Designing an antibody Fv against SCC4

The target is the cohesin loading complex subunit SCC4 homolog, from Tetrapoda: MLAAVLPTTNPIVSSSSQEQARWWLPYYTKWAMENDHSQPLTGKQALNILHMAIEPILAHGAVLDKGRAMFLVAKCQVASAASYSPQKKTEALESAILNLNEAKTYFGMVDCKEQIRDILYLQARLYNSLGRVQERNKCSMLFRQIHQELPSHGVSLLLRL

The starting Fv, numbered sequentially along each chain: VH: EVQLVESGGGLEQPGGSLRLSCAGSGFKVSRSTLTWVRQAPGKGLEWVSSINGLTFDEYYADSVKGRFTISRDNSKNTLYLQMNSLRAEDTAVYYCAKRSYTYLPGGRIRKTPVWGQGTTVTVSS VL: DIVMTQSPLSLPVTPGEPASISCRSSQSLLNSNGNTYLDWYLQKSGQSPQLLIYLASNRASGVPDRFSGSGSGTDFTLKISRVEAEDVGFYYCMQSTNSRLTFGQGTKLEIK

Co-folded model of the target and the binder:
């Protein structure tokens, strides 16, 4: 999970994805050099790296990178919350929901409907964990609306596989 | 622009309680590392407490641990310092501070901390 | 906690002359990432502290180049090549090597 949410240096990644990941690379490389680890990062370790990067990315990064950064922060906060006390867990989940709202705004600016759909799914899960049924139901409804707009609902093309 | 405004200072008796506020603007308290620093009259700067906004880890100077609690209200974008069991030596101007970075062309990063103006706490009989 | 010790604690200077302030830490401020987490602050009368130097030697935005920082490990120096009247105030070194910050006692710089 954590390796999948951090920027990659894999040379197979497309040139546009590599360029968009350039803002992350110095911070990830610095962390790797400092820790000399091959193991996946914990959510808290990832948050400590992101702590150095988030303000520069939000000030100067491309809109897509801003969305990715805020989405990554939220996912790392959710991953960390499992080890927290109940009070701290609630705070972490509420913070994650706010960060997801910002990510949705950025992804909306560049019409990244798949990312917005994934964010709504996560927000529904978070609202459910918080017992906020009305907000959960709203996120689920919006998730279904975007899912229906995506090209993958053309099932006949997939059946020819 | 990033700004910090402290409030809630005042006069208290030893053993009393006081809550300081630090209202943030131009940034999100919910993802910032924020710090309380105090300065007793005629004395130097003393770190009091910090909170990491992303991990929620809280840190306290030994002189205040167990008596002071750092916290945030993200909906009001405000940092707090709850001060209980006040002592005369807690008399000081209390500053809140934010670590801030300016990203420059070519990938350089410049450290640009922001400090509030301070709020005065006086603890006396 | 890392103890920060400044010297001198009082520094009267004639305008136009150089000044030098020493700061020593009880343990190394060098991180494995190669950074040395030492900052210098100036606090003028009635004002909040202002950052002069970060990471031992980097001047903060808007700080005149007559200010310079040097040192490594446990021994650090702030130099002012030519003191001006506006430089009067209290100077503090501060370490941020870990999550528990500590300041030096302060050095009062004043004009003779």
């Amino acid at each position: 999970m954590l390796a999948a949410v951090l920027p990659t240096t894999n040379p197979i990644v497309s040139s546009s994805s590599q360029e968009q990941a350039r803002w992350w690379l110095p911070y990830y490389t610095k962390w790797a050099m400092e820790n000399d680890h091959s193991q996946p990062l914990t959510g808290k370790q990832a948050l400590n790296i992101l702590h150095m990067a988030i303000e520069p990315i939000l000030a100067h990064g491309a809109v897509l990178d801003k969305g990715r950064a805020m989405f990554l922060v939220a996912k790392c906060q959710v991953a960390s919350a499992a080890s927290y006390s109940p009070q701290k867990k609630t705070e972490a989940l509420e913070s994650a929901i706010l960060n997801l709202n910002e990510a949705k705004t950025y992804f909306g600016m560049v019409d990244c409907k798949e990312q917005i759909r994934d964010i709504l799914y996560l927000q529904a899960r978070l609202y459910n964990s918080l017992g906020r049924v009305q907000e959960r139901n709203k996120c689920s409804m919006l998730f279904r609306q975007i899912h229906q707009e995506l090209p993958s609902h053309g099932v006949s093309l997939l059946l020819r596989l | 622009e990033v700004q910090l405004v402290e409030s809630g200072g005042g006069l208290e008796q030893p053993g009393g309680s006081l809550r300081l506020s630090c209202a943030g603007s131009g940034f999100k308290v919910s993802r910032s590392t924020l710090t309380w620093v105090r300065q007793a009259p005629g004395k130097g700067l003393e770190w009091v407490s910090s909170i990491n906004g992303l991990t929620f880890d809280e840190y306290y100077a030994d002189s205040v641990k167990g008596r002071f609690t750092i916290s945030r209200d993200n909906s009001k974008n405000t940092l707090y310092l709850q001060m209980n069991s006040l002592r005369a030596e807690d008399t000081a101007v209390y500053y809140c501070a934010k670590r801030s970075y300016t990203y420059l062309p070519g990938g350089r990063i410049r450290k640009t901390p922001v400090w509030g103006q301070g709020t005065t706490v006086t603890v006396s009989s | 906690d890392i103890v920060m010790t400044q010297s001198p604690l009082s520094l009267p200077v004639t305008p136009g002359e150089p000044a030098s302030i020493s700061c020593r830490s009880s343990q190394s401020l060098l991180n494995s990432n190669g950074n040395t987490y030492l900052d210098w602050y100036l606090q003028k009368s009635g004002q909040s502290p202002q950052l002069l130097i970060y990471l031992a030697s980097n001047r903060a935005s808007g700080v005149p180049d007559r200010f310079s920082g040097s040192g490594s490990g446990t021994d650090f120096t702030l130099k002012i090549s030519r003191v001006e009247a506006e430089d009067v105030g209290f100077y503090y070194c501060m370490q941020s090597t870990n999550s528990r910050l500590t300041f030096g006692q302060g050095t009062k710089l004043e004009i003779k």

All structures and outcomes here come from computation rather than experiment.

Problem: The first trial is VH N52T+K98R. VH N52 grazes target N48 and H51, and VH K98 forms a salt bridge with target E55. Keep or toss?

Solution: Toss; predicted binding worsens. Arginine preserves the bridge, but threonine makes no steady contact. The Fv shifts and loses hydrogen bonds to target H51 and Q77, which may explain the decline.

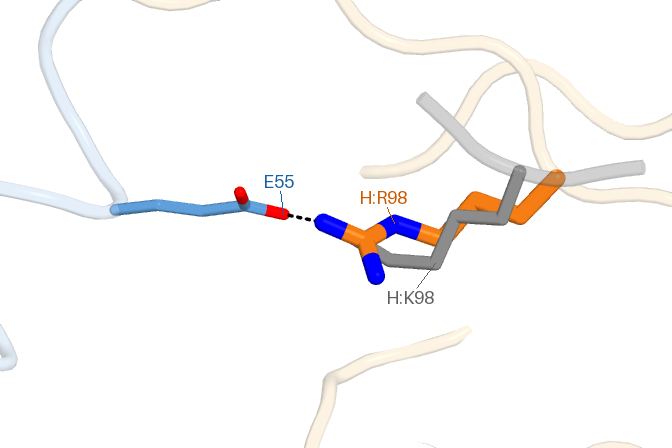
VH K98R beside target E55, with the old side chain gray, the new one orange and target residues blue. The close-ups each come from a single predicted structure, whose polar contacts are dashed; the text counts only contacts that most of the models share.

Problem: VH G53 brushes target Q77, and VH D57 forms salt bridges with target K44 and K88. Any binding penalty from VH G53D+D57G?

Solution: Yes, a large predicted penalty, and the Fv cannot be placed reliably. Removing the acid from the lysines, crowding the glycine's position, or both could be responsible.

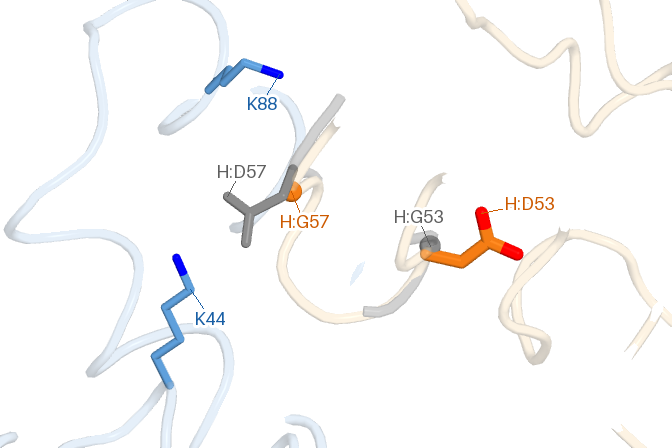
VH G53D+D57G with target K44 and K88.

Problem: Suppose VH D57Y + VL N33D are present, replacing that same bridging aspartate and an asparagine that skims target K30 and E34. Does the Fv become a poorer binder?

Solution: Yes, a far poorer one is predicted, with no trustworthy pose. Tyrosine cannot supply the aspartate's charge, a plausible cause, though the VL substitution may contribute.

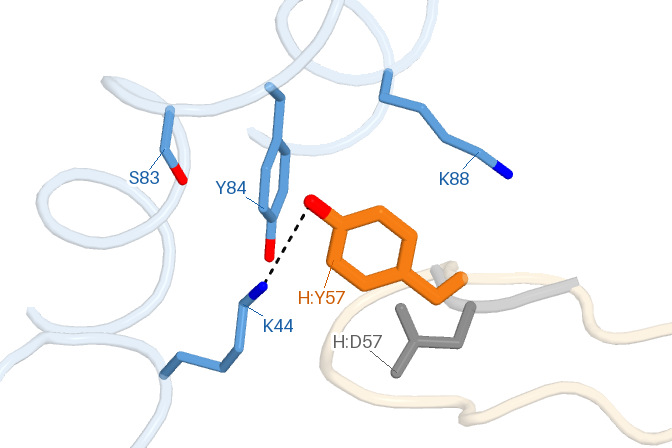
VH D57Y with target K44, Y84 and K88.

Problem: VH S30R + VL N31H changes two residues, in CDR-H1 and CDR-L1, that have no steady target contact. Is it affinity-enhancing, affinity-reducing or affinity-neutral?

Solution: Affinity-enhancing, by prediction, and this becomes the working design. VH R30 lies against target L98, hydrogen-bonds to N99 and forms a salt bridge with E102. Arginine's reach and charge seem to suit this patch. VL H31 makes no steady contact, but the two substitutions are not tested separately.

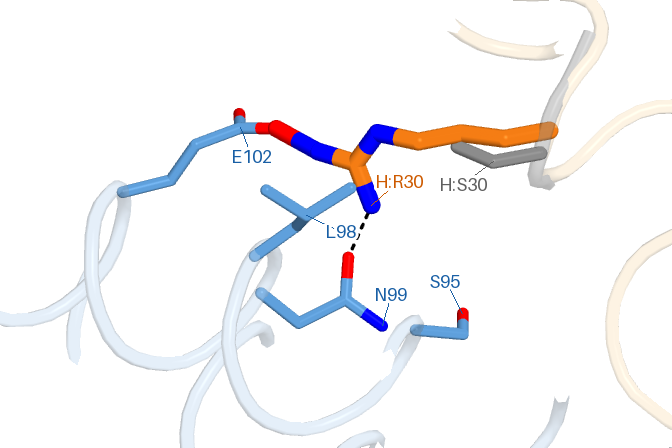
VH S30R with target L98, N99 and E102.

Problem: VH T55 rests against target K44 and L47, with a backbone hydrogen bond to Y84. VH R99 hydrogen-bonds to target H51, and VH S100 grazes target E55. Would VH T55D+R99E+S100T compromise the Fv's hold?

Solution: Unlikely; the modelled hold stays about the same, and the working design stands. The new residues make little or no contact, and VH R72 loses its salt bridge to target E91. New packing of VH L54 against target L50 and V73 may compensate.

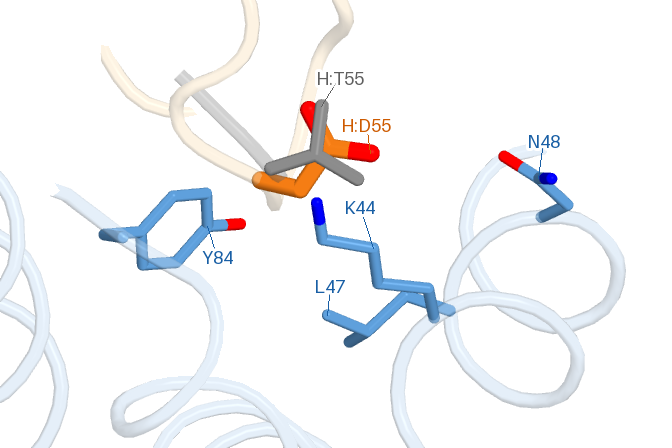
VH T55D with target K44, L47, N48 and Y84.

Problem: VH T33 now only brushes target H51, and VH T102 in CDR-H3 has no steady partner. VH T33M+T102A: keep or toss?

Solution: Keep; computed binding improves, and both join the working design. VH M33 and A102 only graze target H51 and P56, respectively, while VH R99 loses its hydrogen bond. The pose shifts, but the contacts do not explain the gain.

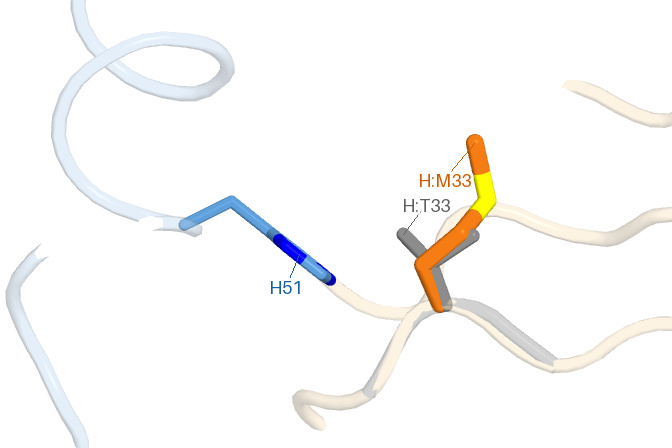
VH T33M beside target H51.

Problem: VH M33 skims target H51, while VH T55 still meets target K44, L47 and Y84. Any binding penalty from VH M33V+T55S?

Solution: Yes, a penalty is predicted, even though valine packs against target H51. Serine retains the contacts with target L47 and Y84 but loses K44, suggesting that threonine's methyl group helps the fit.

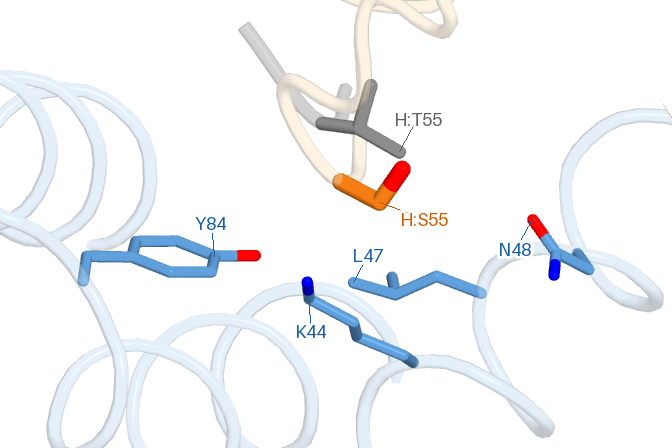
VH T55S with target K44, L47 and Y84.

Problem: Suppose VH G53D+G107D replaces two glycines, the first just touching target Q77 and the second without a steady contact. Is the Fv a poorer binder?

Solution: Yes, a much poorer one in the model. VH D53 hydrogen-bonds to target H51, and VH D107 grazes target Q20. The cost may lie in burying a charge or losing glycine's backbone freedom, which a new hydrogen bond need not repay.

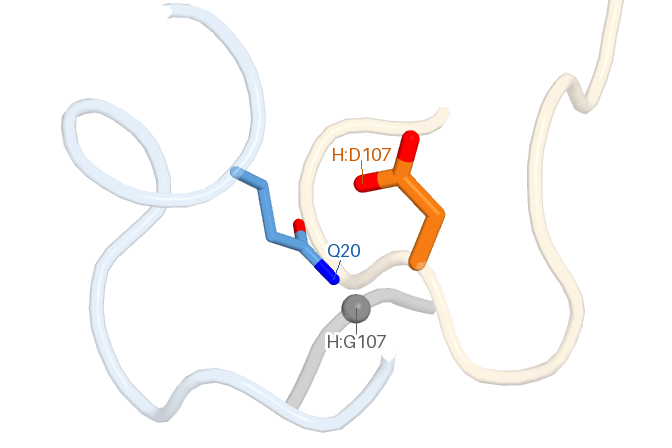
VH G107D near target Q20, with the old binder laid onto the new pose.

Problem: VH L54 sits against target L47 and H51, with a backbone hydrogen bond to Q77. VH Y101 leans on target M52, and VL N35 has no steady contact. Does VH L54F+Y101R + VL N35A enhance affinity, reduce it or leave it alone?

Solution: It reduces predicted affinity. Phenylalanine adds packing with target I54 and V73, but arginine trades target M52 for H51, and VH N52 loses a hydrogen bond to target N48. Those losses may outweigh the added hydrophobic contact.

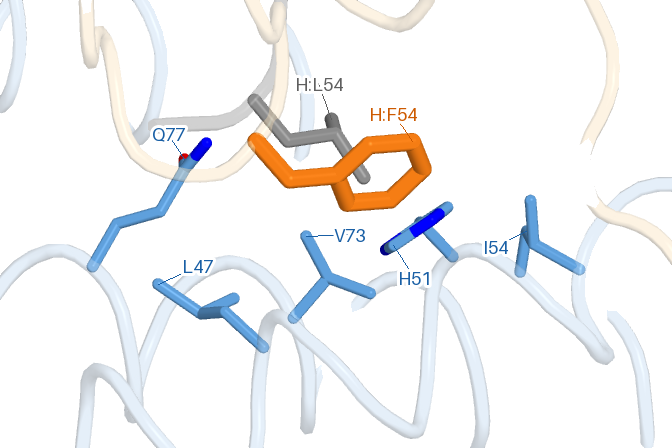
VH L54F with target L47, H51, I54, V73 and Q77.

Problem: In CDR-H3, VH K98 pairs with target E55, while VH G106 has no steady partner. Would VH K98H+G106K compromise the hold?

Solution: Yes, the hold is expected to weaken. The salt bridge disappears, probably because histidine is shorter and mostly uncharged, and VH K106 only brushes target W23. The earlier arginine variant retains the bridge and also fares worse, so charge alone is no guarantee.

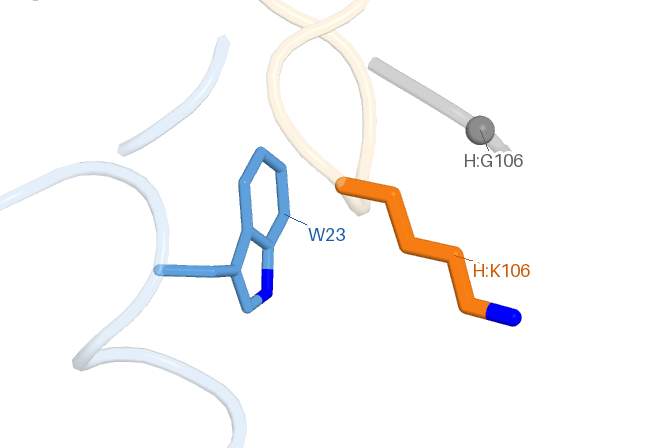
VH G106K near target W23, with the old binder laid onto the new pose.

Problem: VH Y101F+G106A alters the tyrosine resting on target M52 and that same unengaged glycine. Keep or toss?

Solution: Either; predicted binding is about the same, so the working design stays. Phenylalanine still meets target M52, and alanine finds no steady contact. The ring appears to matter more than its hydroxyl.

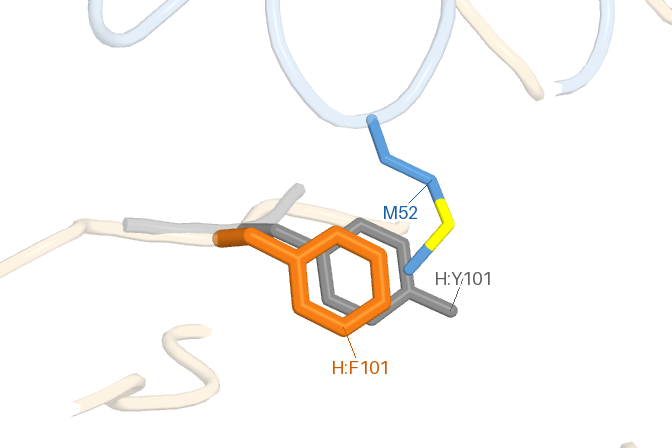
VH Y101F beside target M52.

Problem: VH R31 forms a salt bridge with target E102, and VH M33 lightly touches target H51. Any binding penalty from VH R31Y+M33T?

Solution: Yes, a computed penalty. Tyrosine gives up the bridge to lie against target E55, L58 and M70, while threonine hydrogen-bonds to target H51. The lost charge pair may matter, but so may undoing part of an earlier favorable pair of substitutions.

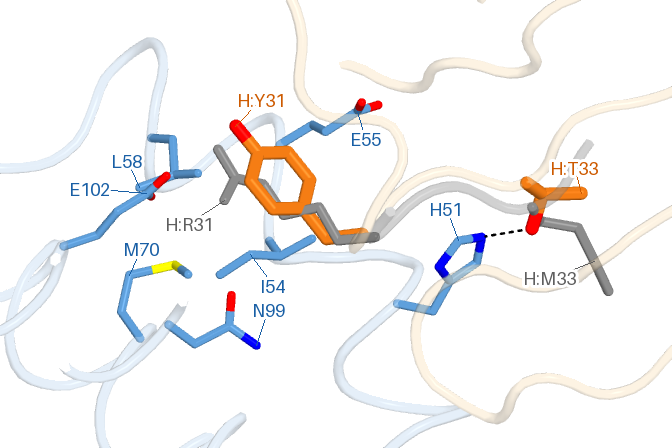
VH R31Y+M33T with target H51, E55, L58, M70 and E102.

Problem: VH G53 and S100 graze target Q77 and E55, respectively, and VH D57 bridges target K44 and K88. Suppose VH G53Y+D57E+S100A is present. Is the Fv a poorer binder?

Solution: Yes, it is predicted to be far poorer. Tyrosine presses against target H51, glutamate bridges only target K44, and alanine still grazes target E55. VH R30 loses target L98 and N99, and VH F56 loses target K88. Extra bulk in CDR-H2 may push the Fv out of position.

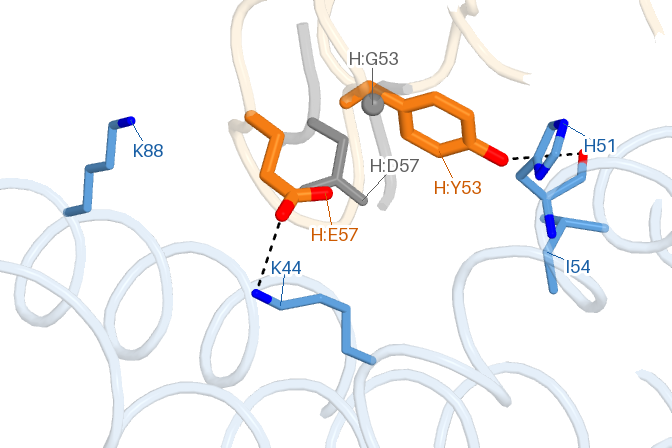
VH G53Y+D57E with target K44, H51 and K88.

Problem: VH S32 brushes target H51, VH F56 nestles among target K88, E91, A92 and S95, and VH I109 currently lacks a steady contact. Is VH S32H+F56Y+I109V affinity-enhancing, affinity-reducing or affinity-neutral?

Solution: Strongly affinity-reducing, by prediction, with no dependable pose to inspect. The added hydroxyl or the larger histidine might not fit, but neither can be singled out.

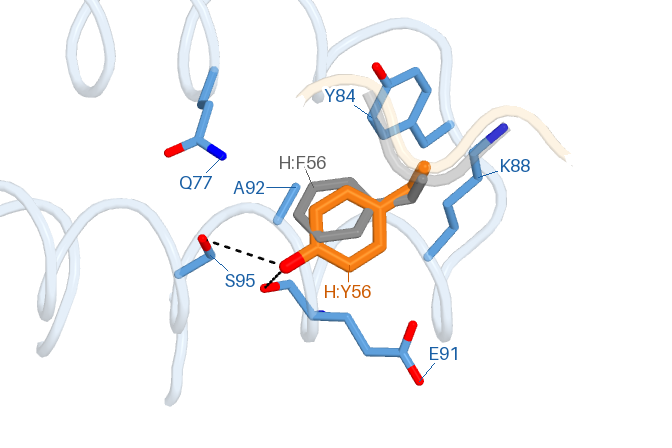
VH F56Y with target K88, E91, A92 and S95.

Problem: VH Y103 rests on target P56, while VH V29 and K111 make no steady contact. Would VH V29F+Y103F+K111Q compromise the hold?

Solution: Unlikely; the modelled hold tightens, and all three enter the working design. VH F103 packs against target A21 as well as P56, a nonpolar pair that plausibly suits a ring without a hydroxyl. VH Q111 grazes target M52, and VH F29 has no steady contact. The shifted pose also pairs VH K28 with target E102, VH R31 with target N99 and VH L54 with target V73, so the benefit may be partly indirect.

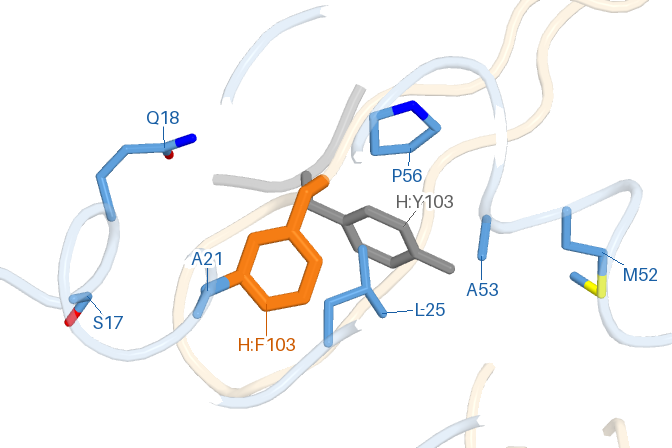
VH Y103F with target A21, M52 and P56.

Problem: VH R31 now touches target M70, hydrogen-bonds to N99 and bridges to E102. VH L54 lies against target H51 and V73, with its backbone bond to Q77. VH R31L+L54I: keep or toss?

Solution: Either; computed binding is essentially unaffected, and the working design stands. Leucine retains only target M70, while isoleucine meets target L47, H51 and I54 and preserves the backbone bond. Repacking may offset the lost polar contacts, or VH K28 and R30 may already satisfy target E102.

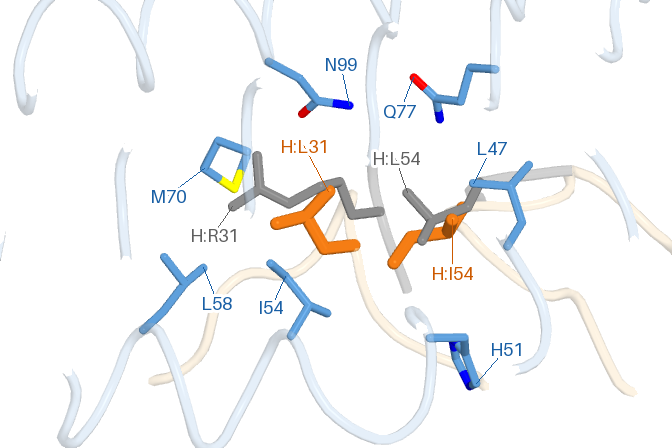
VH R31L+L54I with target L47, H51, I54, M70 and Q77.

The best design overall carries VH V29F+S30R+T33M+T102A+Y103F+K111Q + VL N31H. It has a confidently modelled interface and is predicted to bind far better than the start: VH: EVQLVESGGGLEQPGGSLRLSCAGSGFKFRRSMLTWVRQAPGKGLEWVSSINGLTFDEYYADSVKGRFTISRDNSKNTLYLQMNSLRAEDTAVYYCAKRSYAFLPGGRIRQTPVWGQGTTVTVSS VL: DIVMTQSPLSLPVTPGEPASISCRSSQSLLHSNGNTYLDWYLQKSGQSPQLLIYLASNRASGVPDRFSGSGSGTDFTLKISRVEAEDVGFYYCMQSTNSRLTFGQGTKLEIK

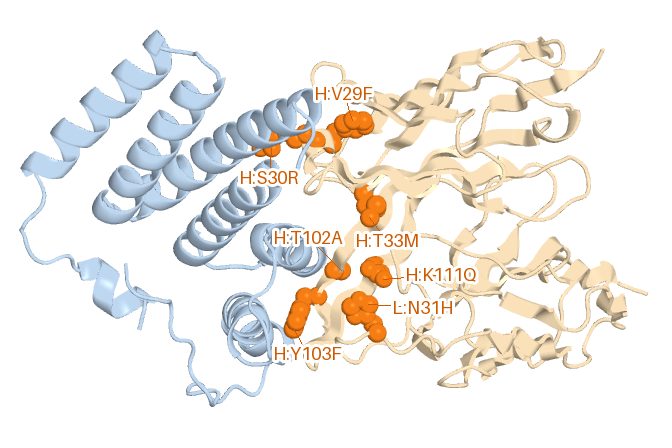
The final complex, with the target pale blue, the binder pale orange and side chains that differ from the start as orange spheres.

The predictions favor a binder that matches this largely helical site's charges. That means basic side chains at VH 28 and 30 facing target E102, VH R72 facing target E91, VH K98 facing target E55, and aspartate at VH 57 between target K44 and K88. VH R31 adds to the basic cluster, though leucine is tolerated there alongside VH L54I.

For packing, they favor leucine or isoleucine at VH 54 against target H51, threonine at VH 55 against target K44 and L47, and phenylalanine at VH 56 against the target helix spanning K88 to S95. Aromatic rings at VH 101 and 103 cover target M52, P56 and A21, with VH I109, VL H31 and VL Y37 also surrounding target M52.

Above all, they disfavor enlarging VH G53 or replacing VH D57, even with glutamate, and they counsel caution at VH S32, F56 and K98. Each of these lessons comes from combined substitutions, so the blame on any one position is an inference. Extra contacts are no sure guide either, since several variants gain them while their predicted binding declines.